# Editing a nanobody against a winged helix protein

The target is a winged helix DNA-binding domain-containing protein: MYNELDPVLSTPVRLAVVSALIKMKQADFSYLMEITKTTQGNLSHQLKKLNEAEYIEVIKTFKGNYPHTICKLTAKGRKAFEKYVEDIKKYLHL

The starting binder is a nanobody, numbered sequentially along its chain: QVQLVETGGGLVQPGGSLRLSCTASGFTSKFPSTTWYRQAPGKQRELVAVIYSFDGRTNYTDSVRGRFTISRDNTKNMVYLQMNSLKPEDTAVYYCNVTFDDSWGQGTQVTVSS

Folding the sequences together gives this model.
Amino acid sequence: MYNELDPVLSTPVRLAVVSALIKMKQADFSYLMEITKTTQGNLSHQLKKLNEAEYIEVIKTFKGNYPHTICKLTAKGRKAFEKYVEDIKKYLHL
Amino acid sequence: QVQLVETGGGLVQPGGSLRLSCTASGFTSKFPSTTWYRQAPGKQRELVAVIYSFDGRTNYTDSVRGRFTISRDNTKNMVYLQMNSLKPEDTAVYYCNVTFDDSWGQGTQVTVSS
């Protein structure tokens, strides 16, 4: 049976962000730009979508004396990603 | 949606103290990491303090370090900013933020004058 894939995770940029945050405690905006290879405006938009879904936390903090933005995966985001993986396995015959 | 309310501002003399409160609602998860900002007239909004949801650690901008303390009361779903040894340059509207950049409350005015 093919379950509907989570639409929040069904874009390449949002999936890549969440997938990276599974492996990392946190990631900053610059790193996420590098791994997603998208524009700054699009990444900001996609992070807002993930934050609105409560899959990530976006934290305004300091790096030295300068403002810095980091992202972390929430428990809800982790569970959503784990479900997405199980659901997509059916599509991939795994 | 997240709703933010800042309270506790007022007029105080130099050297005085105030405690600001941030109440946030609309979460289905744990109370998130919280950042206090301030904006003085004619200036851009600047970071003041952060408390992290995941370990409770804090950080501060240099100009308030040792004078301001951010803390959290999970039983009341509140975040506080205790401001001691206040100076005229601390005069600003203070905002808390727990969401992505575009969601701001009304803020609370802090005025430090002799």

All structures and binding effects here are computed estimates that still need experimental confirmation.

## 1. D101->V

Binder D101, in CDR3, has no steady contact with the target. Is predicted binding preserved, improved, or reduced following D101->V?

Reduced, so the starting design remains the running best. The variant cannot be placed reliably on the target. Aspartate may support the loop indirectly, but the contacts offer no explanation.

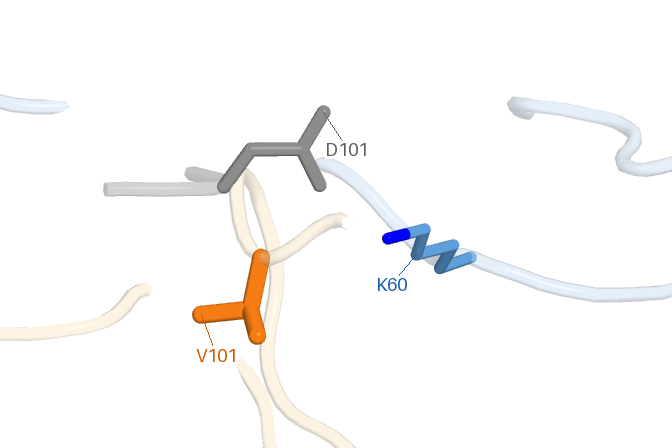
D101->V near target K60, with the old side chain gray, the new one orange and the target's residues blue. Here and below, any dashes link polar atoms that lie close in one sampled model; a bond that most other predictions lack is treated as absent in the text.

## 2. D101->N

Asparagine keeps the shape of that same non-contacting aspartate but drops its charge. Does modelled binding survive D101->N intact?

No, it weakens, and D101 stays. Again no dependable binding position emerges. Both neutral replacements fare worse, which suggests that the charge matters.

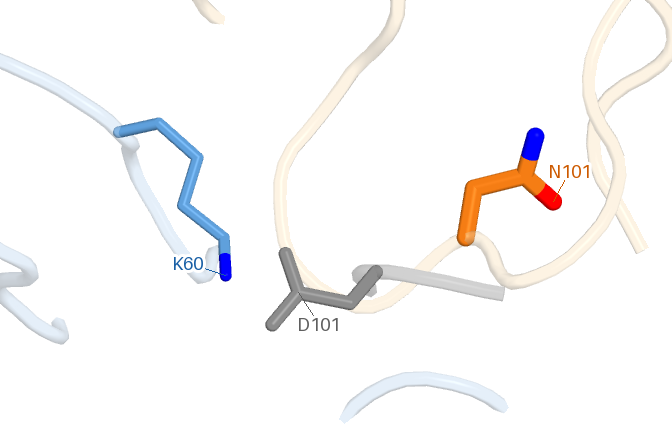
D101->N near target K60, with the variant laid onto the earlier design's pose.

## 3. P32->S

Binder P32, in CDR1, only grazes target E57. Could P32->S give the binder a tighter predicted hold?

Yes, a much tighter one, and this variant becomes the running best. The binder shifts, leaving S32 in light contact with target N51 and V58. Binder T28 and S29 give up their hydrogen bonds to target E54. S29 now rests against target N51 and bonds to its backbone, while binder F27 meets target E52.

Since serine itself touches so little, the gain probably comes from removing proline's rigid ring and letting CDR1 settle differently.

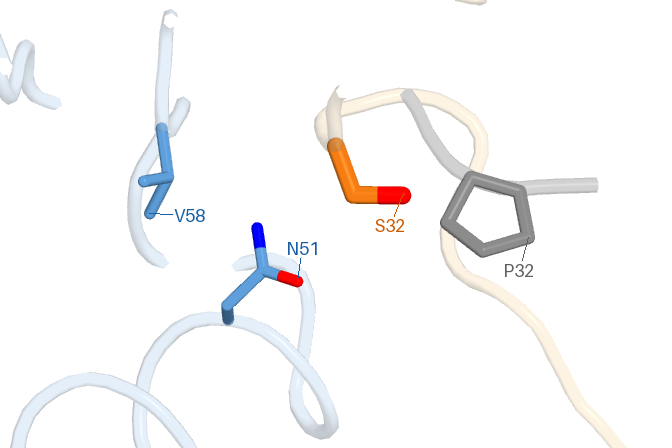
P32->S beside target N51 and V58, with the old binder laid onto the new pose.

## 4. T99->V

Binder T99, in CDR3, sits against target V58 and K60. Does T99->V preserve, improve, or reduce computed binding?

It improves it, and the edit is carried forward. V99 touches the same residues, with a methyl in place of a hydroxyl, which likely suits target V58 and the hydrocarbon stem of K60. Elsewhere, binder S32 gains a hydrogen bond to target N51, binder S33 pairs backbone to backbone with target V58, and binder L47 contacts target K60.

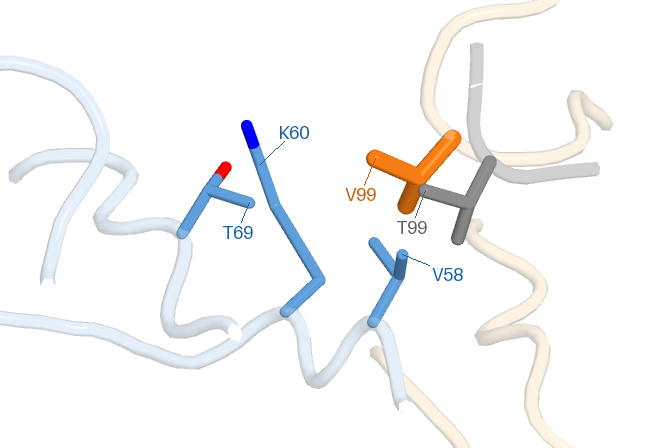
T99->V with target V58, K60 and T69.

## 5. Y52->R

Binder Y52, in CDR2, hydrogen-bonds to target E57 and lies along the strand formed by E57, V58 and I59. Does predicted binding come through Y52->R intact?

No, it weakens, so tyrosine stays. R52 forms a salt bridge with target E57 and still touches I59, but brings its positive charge close to target K72. Binder S29 loses its contacts with target N51, and binder Q1 its bond to target K48. Repulsion and poorer coverage of the strand may outweigh the salt bridge.

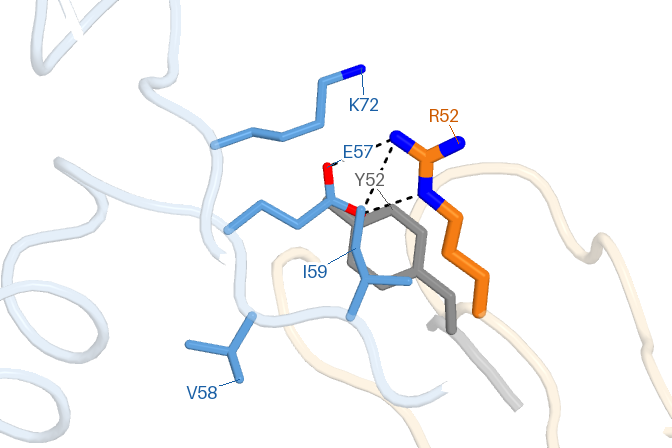
Y52->R with target E57, V58, I59 and K72.

## 6. F31->Y, T34->M and F54->S

Binder F31, in CDR1, nestles against target E54, E57 and T74, while its backbone bonds to target N51 and V58. Binder T34 in CDR1 and F54 in CDR2 have no lasting target contacts. Could F31->Y, T34->M and F54->S together tighten the modelled hold?

No, it becomes far looser, and the running best stands. Y31 keeps the old contacts, M34 makes none, and S54 hydrogen-bonds to target E57. Binder S53 also bonds to E57, while binder Y52 switches its bond to target T61. Binder Q1 and L47 lose contacts with target K48 and K60, respectively.

The rearranged CDR2 contacts or methionine's bulk could be responsible, but the edits cannot be separated here.

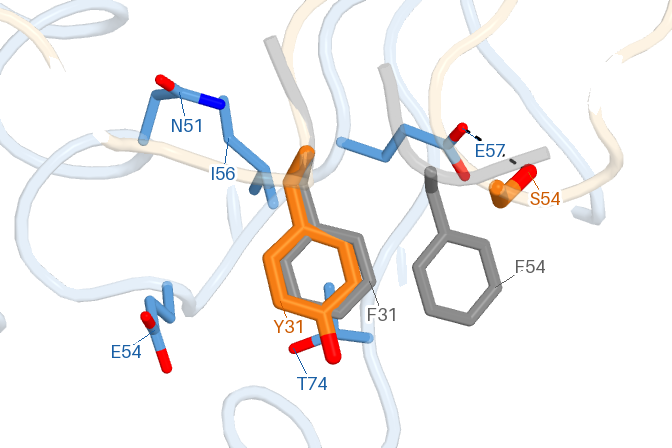
F31->Y and F54->S with target N51, E54, I56, E57 and T74.

## 7. T28->I, F31->Y and S33->T

In CDR1, T28 has no regular target partner, and F31 lies against target E54, E57 and T74. Binder S33 bonds to the backbone of target V58 and K60 and touches I59 and K60. Is predicted binding preserved, improved, or reduced following T28->I, F31->Y and S33->T?

Improved, and all three edits join the running best. I28 remains free of steady contacts, Y31 mirrors F31, and T33 keeps serine's hydrogen bonds but no longer touches target I59. Binder S32 loses its bond to target N51, and binder T35 its contact with target K60.

These contacts do not explain the gain. Threonine's preference for strand conformations might help, though no single edit can be credited.

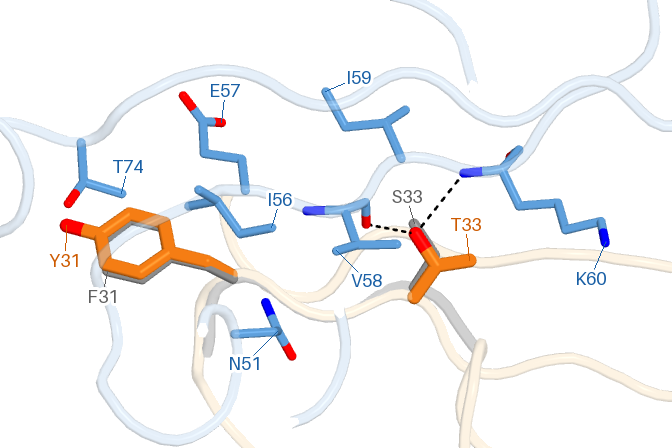
F31->Y and S33->T with target N51, T74 and the strand from I56 to K60.

## 8. R57->A

Binder R57, in CDR2, leans on target I59. Does computed binding survive R57->A intact?

Yes, essentially intact, though without a gain the running best keeps R57. Alanine makes no steady contact, so arginine's contact with target I59 seems to contribute little.

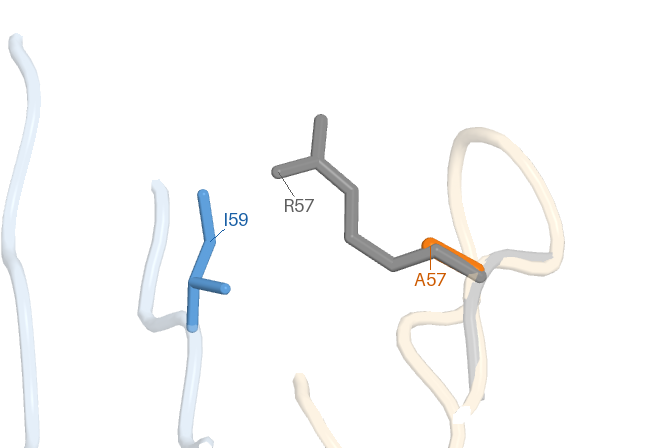
R57->A beside target I59.

## 9. Y31->F

Binder Y31 rests against target E54, E57 and T74, with backbone bonds to target N51 and V58. Could the reversal Y31->F tighten the predicted hold?

No, the hold stays similar, and Y31 is retained. Phenylalanine makes the same contacts, so the hydroxyl looks dispensable. This suggests that the other edits drove the outcomes of variants 6 and 7.

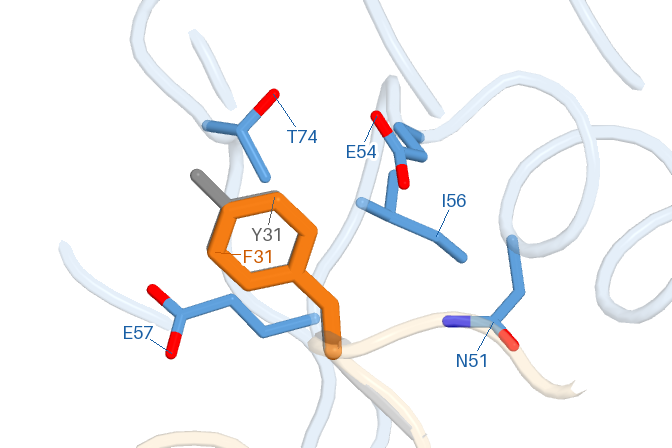
Y31->F with target N51, E54, I56, E57 and T74.

## 10. S29->I, Y52->N and R57->N

Binder S29 touches target N51 and bonds to its backbone, binder Y52 covers target E57 through I59, and binder R57 meets I59. Do S29->I, Y52->N and R57->N preserve, improve, or reduce modelled binding?

They reduce it sharply, and none is kept. The complex has no reliable arrangement from which to read contacts. Losing both serine's hydroxyl and tyrosine's ring is a plausible cause, but each edit's share is unknown.

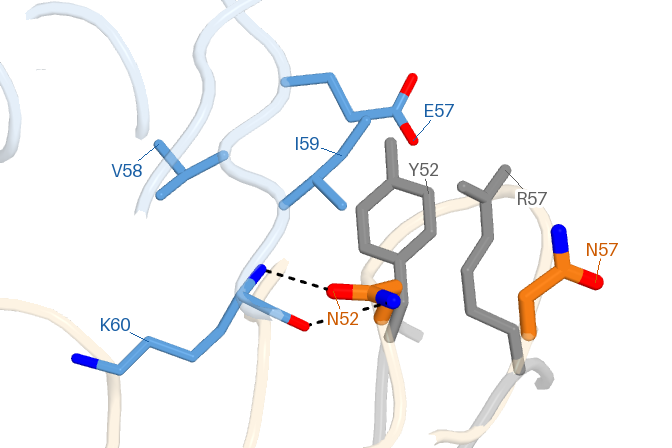
Y52->N and R57->N with target E57, V58, I59 and K60.

## 11. N59->Y

Binder N59, in CDR2, hydrogen-bonds to target T61 and sits against target F62. Does predicted binding withstand N59->Y?

No, it weakens greatly, and N59 stays. Tyrosine touches both target residues but loses the hydrogen bond. The site appears to favor a compact polar side chain, even with an aromatic neighbor available.

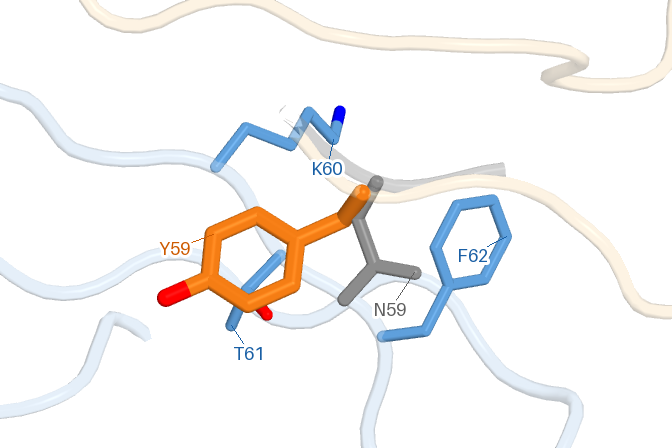
N59->Y with target K60, T61 and F62.

## 12. S29->K

Binder S29, in CDR1, tucks against target N51 and bonds to its backbone. Could S29->K give a tighter computed hold?

No, a far looser one, so serine remains. The variant finds no convincing position on the target. Although the acidic target residues E52 and E54 are nearby, lysine is probably too long to reproduce serine's close fit. Variant 10, which also loses this serine, is consistent with its importance.

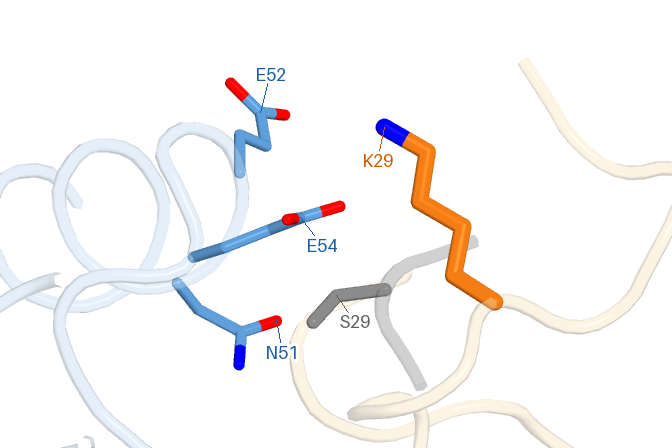
S29->K with target N51, E52 and E54.

## 13. Y52->A

Binder Y52 spans target E57, V58 and I59 and hydrogen-bonds to E57. Is predicted binding preserved, improved, or reduced following Y52->A?

Reduced, and the running best is unchanged. A52 has no stable target contact. Binder F27 also leaves target E52, and binder T33 loses its backbone pairing with target V58, hinting that the tyrosine helps keep CDR1 seated.

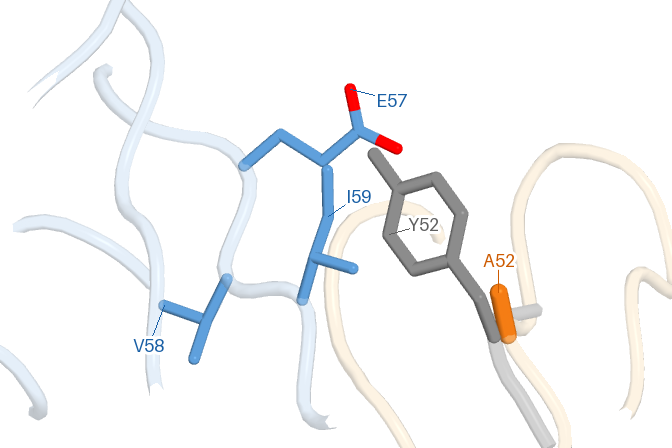
Y52->A with target E57, V58 and I59.

## 14. Y52->N

Binder Y52 offers the target strand both a broad ring and a hydrogen bond at E57. Does modelled binding survive Y52->N intact?

No, it weakens, and Y52 stays. Asparagine keeps a bond to target E57 but does not cover the strand. Binder T35 and F54 pick up contacts with target K60 and E57, while binder F27 and S29 lose theirs with target E52 and N51, respectively. With arginine, alanine and asparagine all faring worse, the ring's packing is the likely missing ingredient.

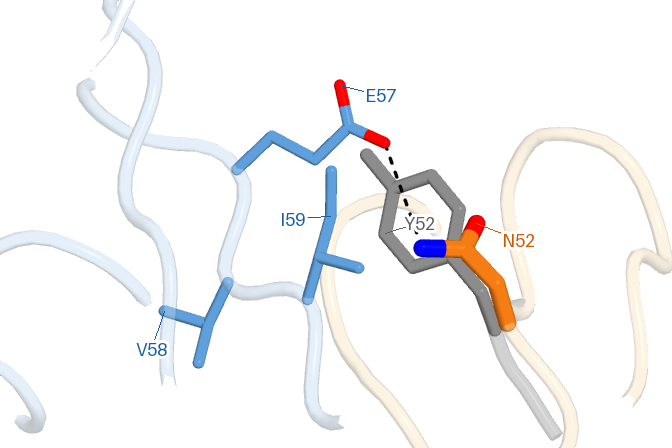
Y52->N with target E57, V58 and I59.

## 15. V50->I, R57->N and D101->S

Binder V50, in CDR2, contacts target K60, binder R57 meets target I59, and binder D101 just brushes target K48. Could V50->I, R57->N and D101->S tighten the predicted hold?

No, it is much looser, and all three are dropped. The binding position is too uncertain to interpret. Losing D101 echoes variants 1 and 2, but crowding by isoleucine or an effect of asparagine cannot be excluded.

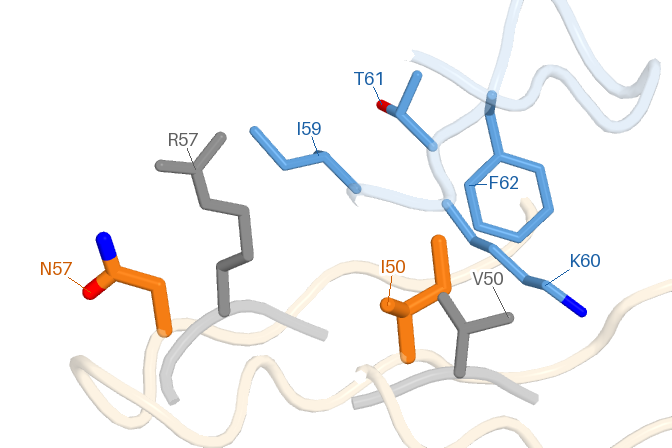
V50->I and R57->N with target I59, K60, T61 and F62.

## 16. F27->R

Binder F27, in CDR1, lies against target E52 and E54. Does F27->R preserve, improve, or reduce computed binding?

It preserves it, and the running best keeps F27. Arginine forms a salt bridge with target E54, and the backbone of binder D62 gains a bond to target N65. The ring's contacts disappear, and binder S29 no longer presses against target N51. The gains and losses appear to cancel.

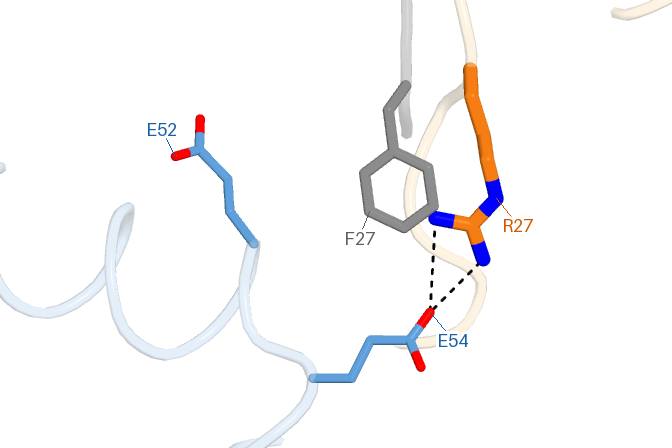
F27->R with target E52 and E54.

## What this target wants from a binder

The best design overall is variant 7, which carries T28->I, F31->Y, P32->S, S33->T and T99->V. It is predicted to bind far better than the start, with a confidently modelled interface.

Its sequence is: QVQLVETGGGLVQPGGSLRLSCTASGFISKYSTTTWYRQAPGKQRELVAVIYSFDGRTNYTDSVRGRFTISRDNTKNMVYLQMNSLKPEDTAVYYCNVVFDDSWGQGTQVTVSS

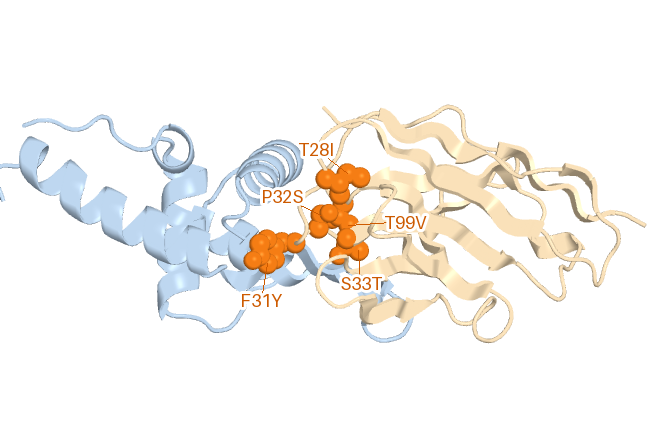
The final complex, with the target pale blue, the binder pale orange and side chains that differ from the start as orange spheres.

The predictions favor a binder that follows the target strand from E57 to F62. In CDR1, that means backbone pairing from positions 31 and 33 to target V58, with serine rather than proline between them. Either phenylalanine or tyrosine serves at 31, and small hydroxyl-bearing residues at 29 and 33 bond to the target's backbone. Position 27 accepts a ring or an arginine.

In CDR2, they favor tyrosine at 52 to cover the strand and asparagine at 59 to bond with target T61, while 57 tolerates alanine. In CDR3, nonpolar valine suits 99, and aspartate is preferred at 101 despite its scant contact. Binder F100 lies among target F29, S44, L47, K48, V58 and T69, and the binder's framework residues Y37, L47 and T61 meet the patch formed by target K60, F62 and P67, though no variant tests these four positions.

The edits to avoid, by these predictions, are lysine at binder position 29, a bulky ring at 59, and loss of the ring at 52 or the charge at 101. A new salt bridge or hydrogen bond is no assurance of a gain when it costs existing packing.